# Variants of a minibinder against ribosomal protein bS20

Target, small ribosomal subunit protein bS20 from Thermotoga neapolitana: MPNTKSAKKRVRVSEKRRLRNKAYKTFFKNRIKEVIKAIENGEPKEVVLELARKAQAAIDKAVSKGVIHKNQGARRKERLFKRVNEYLKSLEAAETTQE

Starting minibinder: SLAEIDRVVEEIFDVVPEYEGVDDELIDLVAYLLMANADLQMAATPITRRAYERVIRNIIAYLQEKEKEARGRDRRTVRRTIRLLRRLLRLVRQ

In silico complex, binder last:
Amino acid sequence: MPNTKSAKKRVRVSEKRRLRNKAYKTFFKNRIKEVIKAIENGEPKEVVLELARKAQAAIDKAVSKGVIHKNQGARRKERLFKRVNEYLKSLEAAETTQE
Amino acid sequence: SLAEIDRVVEEIFDVVPEYEGVDDELIDLVAYLLMANADLQMAATPITRRAYERVIRNIIAYLQEKEKEARGRDRRTVRRTIRLLRRLLRLVRQ
Repeated sequence: MPNTKSAKKRVRVSEKRRLRNKAYKTFFKNRIKEVIKAIENGEPKEVVLELARKAQAAIDKAVSKGVIHKNQGARRKERLFKRVNEYLKSLEAAETTQE
Repeated sequence: SLAEIDRVVEEIFDVVPEYEGVDDELIDLVAYLLMANADLQMAATPITRRAYERVIRNIIAYLQEKEKEARGRDRRTVRRTIRLLRRLLRLVRQ
């Protein structure tokens, strides 16, 4: 238990930094969700790629702000673009198949 | 200017965490502010400006309700945040 005014202040500062970081995490997670939703809805290639670019920028911003480590950012971007590329491949296959 | 807009957003992030009443709803609203700012910084169009304005007004309305309950330092922090958001709104409209 904090026993001085200074100790109580340091506890509050730690919680404030955590809350600020949570806002940045929510930001890039929302961008990633937008990409996944667009894929699930069958949106055109151009829409999915634009949303993916925005999600990448949000992840990179979080890395630059020290919210997540660069390795975590890299892994998140790798998983994002793996999913996007799988979708784009499925669109290309559908376009070349006469049905 | 877009640089001025970014600086005000950074100042809001310096002030908002001092409010002890920060909850998940406010965090979500601030995350939408980050999204709107990112969109405007990429392309300053009437569409991105109007979307940003709506987000700013939603946060102001939320904080005005919290101001009624806040006391002392928390009330001053909420008022300071609202002032920054109003400045941001003016910059986004230009």

Every structure and binding outcome described here was computed, not measured.

## The binder's second helix

The first mutant, Leu34Asn, replaced a binder leucine that rested against target Ala23, Tyr24 and Phe27. Predicted affinity was far lower than for the starting design. No reliable complex emerged, probably because a small polar amide covers this nonpolar patch poorly.

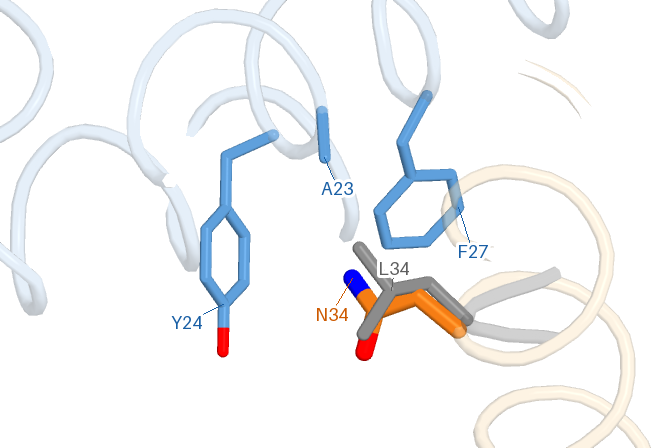
Leu34Asn overlaid on the earlier pose, with the old side chain gray, the new one orange, and target Ala23, Tyr24 and Phe27 blue. Only one of the repeated predictions is pictured each time, with dashes for its possible hydrogen bonds; some don't hold up in repeat predictions, and the text doesn't count them.

Met35Val changed the next binder residue, which touched target Phe27, Asn30 and Arg31 and made a backbone hydrogen bond to Arg31. The calculation strongly disfavored it. The binder could not be placed with confidence, and the short, branched valine may have lacked the reach of methionine.

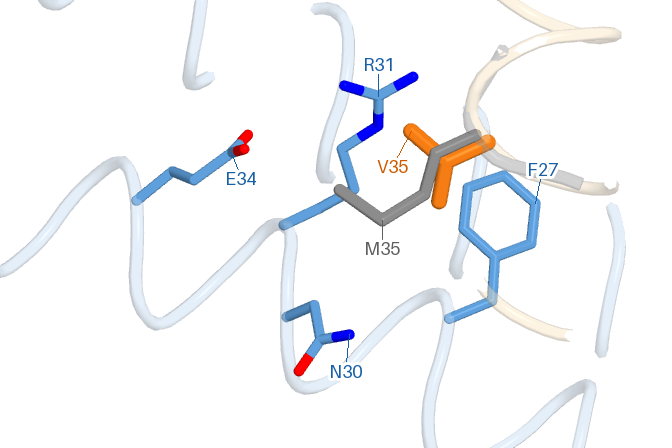
Met35Val overlaid on the earlier pose, with target Phe27, Asn30, Arg31 and Glu34.

Met42Asp put a carboxylate where methionine had lain against target Arg53 and Lys54. Predicted affinity was essentially unchanged, and Met42 was retained. The aspartate formed a salt bridge with Arg53 but sat near the like charge of target Glu50, so gains and losses may have cancelled.

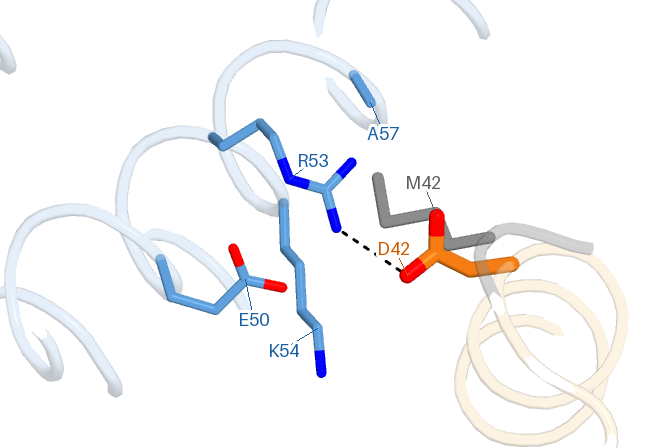
Met42Asp with target Glu50, Arg53, Lys54 and Ala57.

Leu34Ile exchanged the leucine on target Ala23, Tyr24 and Phe27 for its isomer. This mutant was far inferior by the score and had no dependable binding mode. Since isoleucine is similarly hydrophobic, the site appears to select for shape too.

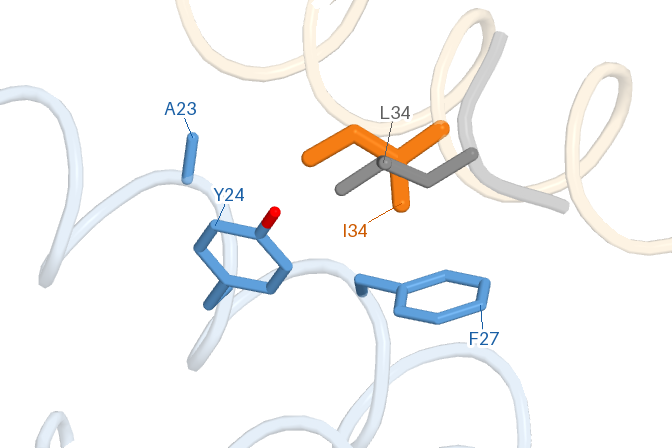
Leu34Ile with target Ala23, Tyr24 and Phe27.

## The first two helices and their connecting loop

A double mutant combined Phe13Asp, at a ring contacting target Arg20 and Ala23, with Asp39Tyr, at a carboxylate paired with target Arg31 and Lys54. By the model, it was much less likely to bind than the starting design. No convincing complex formed, which could reflect lost packing, lost salt bridges or both.

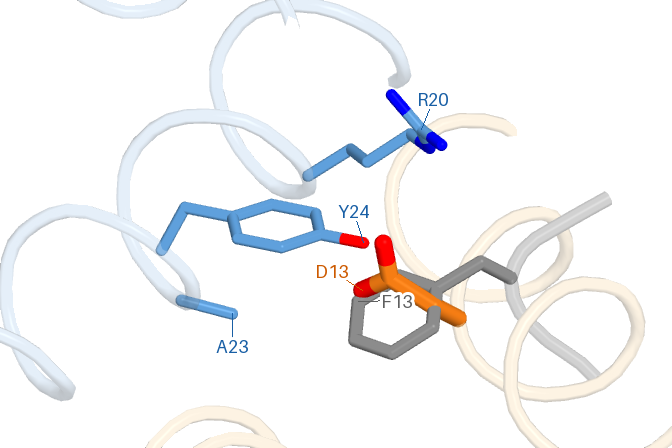
Phe13Asp overlaid on the earlier pose, with target Arg20, Ala23 and Tyr24.

Asp39Glu lengthened the side chain bridging target Arg31 and Lys54 by one methylene. Predicted affinity was much lower, and the binder's placement became uncertain. The charge was conserved, so the exact position of the carboxylate probably mattered.

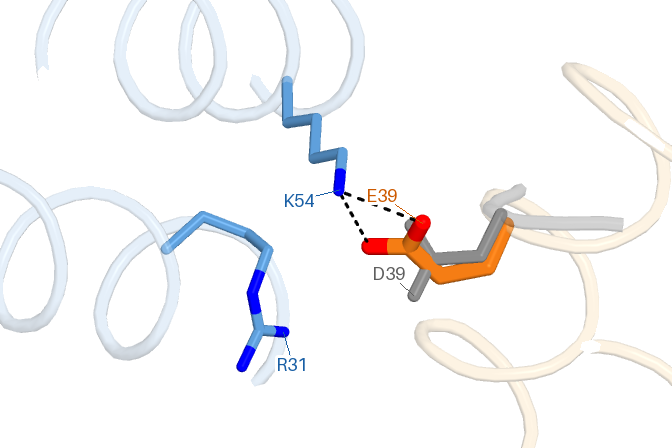
Asp39Glu with target Arg31 and Lys54.

In the first helix, Pro17Val replaced a proline that leaned on target Lys16. The mutant was heavily disfavored by the calculation. It gave no trustworthy contacts to inspect, though proline may have helped shape the backbone leading into the loop.

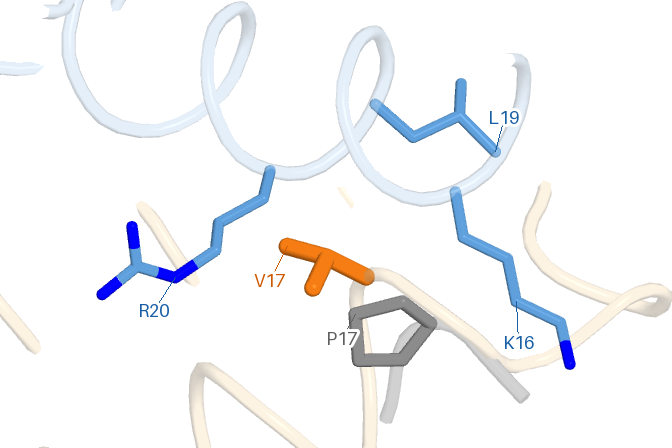
Pro17Val overlaid on the earlier pose, with target Lys16, Leu19 and Arg20.

Glu20His, at a loop residue with no lasting target contact, was paired with Met35Lys, at the methionine on target Phe27, Asn30 and Arg31. By the score the pair was far inferior, with no well-defined complex. Repulsion between lysine and Arg31 is plausible, but neither mutation was tested alone.

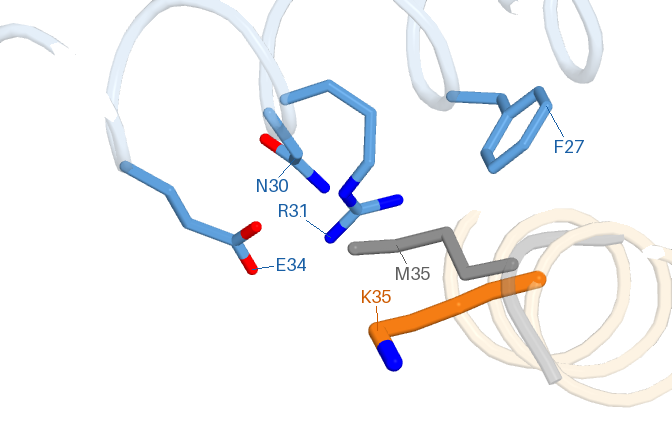
Met35Lys with target Phe27, Asn30, Arg31 and Glu34.

Met35Asn and Asp39Tyr together altered that same methionine and the aspartate paired with target Arg31 and Lys54. The model rated binding as much less likely and settled on no clear arrangement. Asparagine may have been too short, and tyrosine lacks the negative charge, but their effects could not be separated.

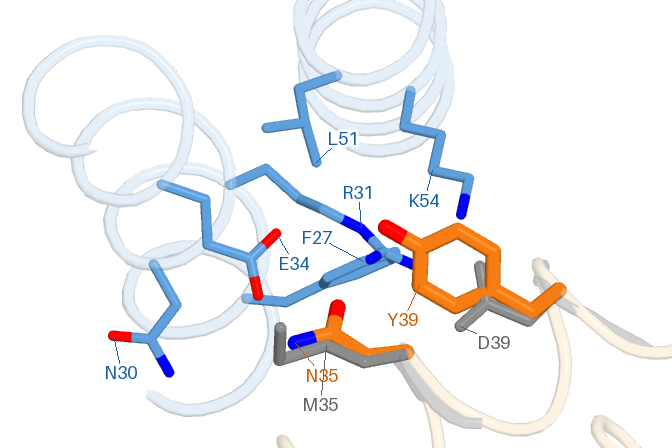
Met35Asn and Asp39Tyr overlaid on the earlier pose, with target Phe27, Asn30, Arg31, Glu34, Leu51 and Lys54.

Glu10Arg reversed the charge of a first-helix residue that formed salt bridges with target Arg20 and Lys65. The result was a far lower predicted affinity. No credible pose remained, presumably because attraction to these basic residues had become repulsion.

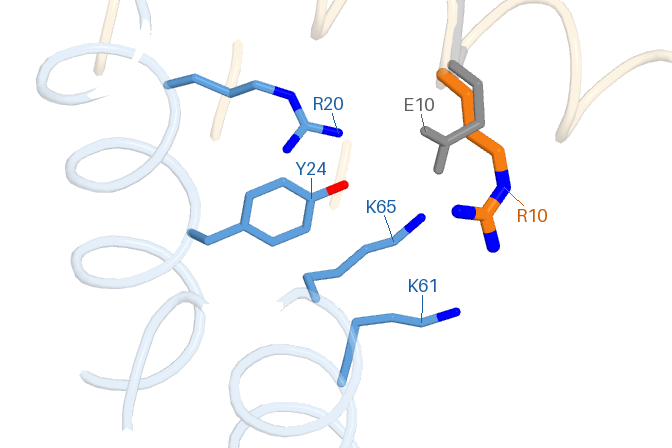
Glu10Arg overlaid on the earlier pose, with target Arg20, Tyr24, Lys61 and Lys65.

Ile27Phe enlarged a second-helix residue nestled against target Leu19 and Lys22. The calculation disfavored it by a wide margin, leaving the starting sequence as the best design so far. The complex was not reliably predicted, perhaps because the rigid ring did not fit the space.

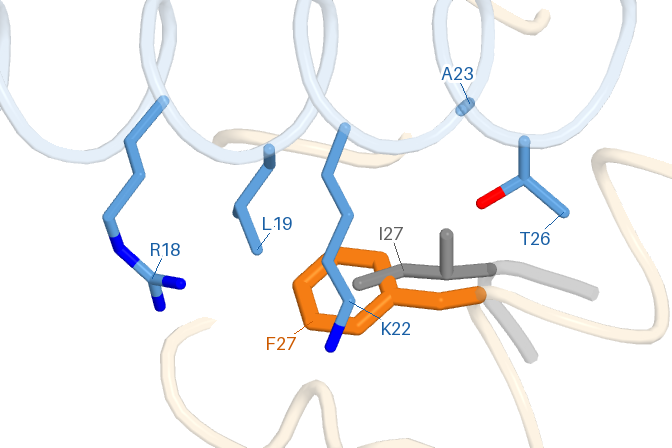
Ile27Phe with target Arg18, Leu19, Lys22, Ala23 and Thr26.

## Around target Phe27 and Arg31

Met35Gln substituted an amide of similar length for the methionine on target Phe27, Asn30 and Arg31. It was superior by the score and became the best design so far. Glutamine kept the packing against Phe27 and Arg31 and the backbone hydrogen bond to Arg31, while adding a hydrogen bond to Asn30. Binder Ala38 also came into contact with Phe27. Glutamine probably suited this partly polar site by combining methionine's reach, which valine and asparagine lack, with an uncharged hydrogen-bonding tip.

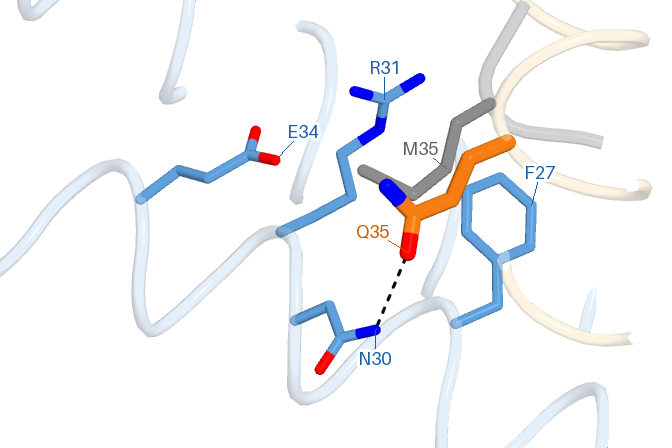
Met35Gln with target Phe27, Asn30, Arg31 and Glu34.

On that background, Gln35Tyr replaced the glutamine that engaged target Phe27, Asn30 and Arg31. Predicted affinity was far lower, and Gln35 stayed. The lack of a secure pose suggested that a bulky ring could not stand in for a slender, flexible chain.

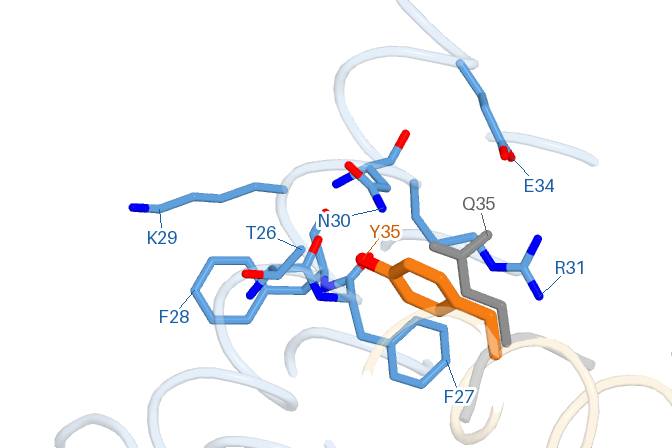
Gln35Tyr overlaid on the earlier pose, with target residues including Phe27, Asn30, Arg31 and Glu34.

One helical turn along, Ala38Gln extended the small binder side chain that touched target Phe27. The calculation favored this mutant, and it was carried forward with Gln35. Gln38 lay against target Phe27 and Lys54 and hydrogen-bonded to Arg31 and the Lys54 backbone. Binder Gln35 also gained a hydrogen bond to target Glu34, and binder Met42 renewed its contact with Lys54. The longer side chain apparently reached polar partners inaccessible to alanine.

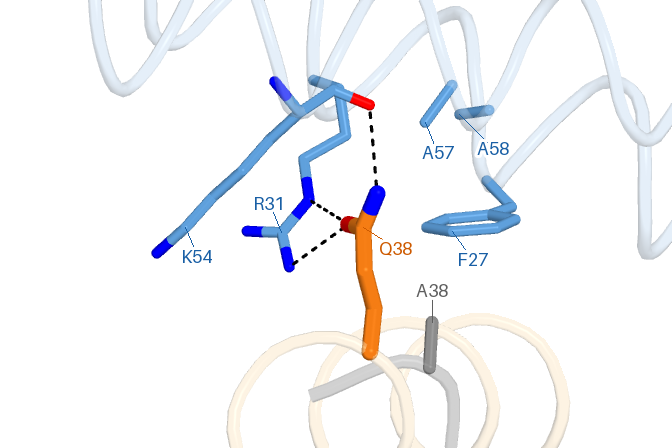
Ala38Gln with target Phe27, Arg31, Lys54, Ala57 and Ala58.

Gln38Lys then placed a positive charge where the amide had met target Phe27, Arg31 and Lys54. By the model it was far less likely to bind, so Gln38 was kept. No reliable contacts could be assigned. Lysine cannot accept a hydrogen bond from Arg31 and was probably repelled by both basic neighbors.

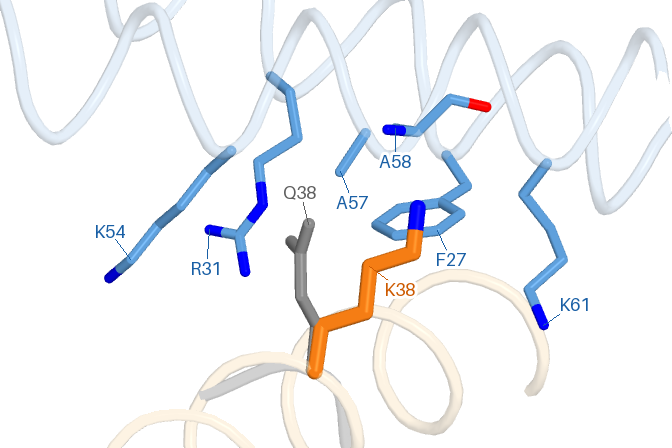
Gln38Lys overlaid on the earlier pose, with target Phe27, Arg31, Lys54, Ala57, Ala58 and Lys61.

## Around target Arg18 and Leu19

Val22Tyr and Val30Leu enlarged two binder valines, one in the loop against target Leu19 and one in the second helix that only grazed target Ala23. Predicted affinity was higher than for the best design so far, and both mutations were kept. Tyr22 maintained the Leu19 contact and hydrogen-bonded to target Arg18, while Leu30 and binder Ile27 also met Leu19. The hydrogen bond from binder Gln35 to target Glu34 was lost. Fuller burial of Leu19 and the bond to Arg18 may have outweighed that loss, though neither mutation can be credited individually.

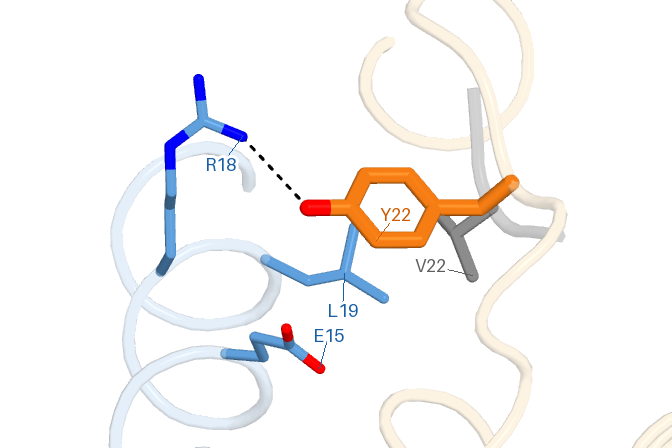
Val22Tyr with target Glu15, Arg18 and Leu19.

## The interface as a whole

The best design overall carried Val22Tyr, Val30Leu, Met35Gln and Ala38Gln. It was far superior to the starting design by the score, and its interface was predicted with confidence.

Final sequence: SLAEIDRVVEEIFDVVPEYEGYDDELIDLLAYLLQANQDLQMAATPITRRAYERVIRNIIAYLQEKEKEARGRDRRTVRRTIRLLRRLLRLVRQ

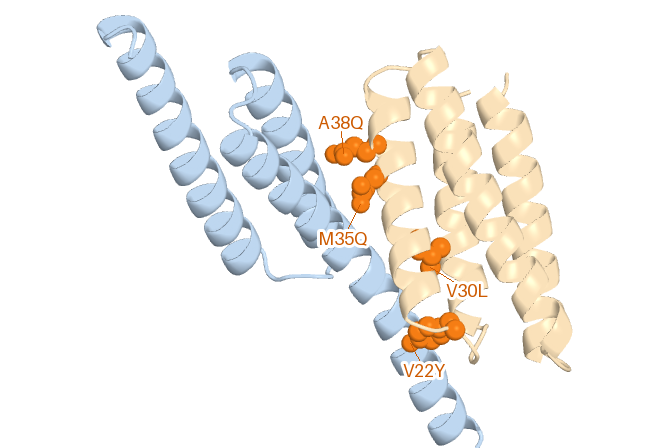
The final complex, with the target pale blue, the binder pale orange, and side chains that differ from the start as orange spheres.

The predictions favored a binder that covers the nonpolar strip of target Leu19, Ala23, Tyr24 and Phe27 with well-fitted side chains. Binder Leu34 and Ile27 served this role, together with Phe13 and the Tyr22 and Leu30 pair, while Pro17 lay against target Lys16 and Leu19. Beside target Phe27 and Arg31, glutamine was preferred at binder positions 35 and 38, where it could both pack and hydrogen-bond. Acidic residues were favored opposite the target's basic ones, with binder Glu10 facing Lys65 and binder Asp39 facing Arg31 and Lys54. Binder position 42 accepted either methionine or aspartate.

The calculations argued against a positive charge at binder positions 10 and 38, a small polar residue at 34, aromatic rings at 27 and 35, and valine at 17 and 35. Even the conservative Leu34Ile and Asp39Glu were strongly disfavored, which suggests that this target calls for side chains matched in length and branching as well as in polarity and charge.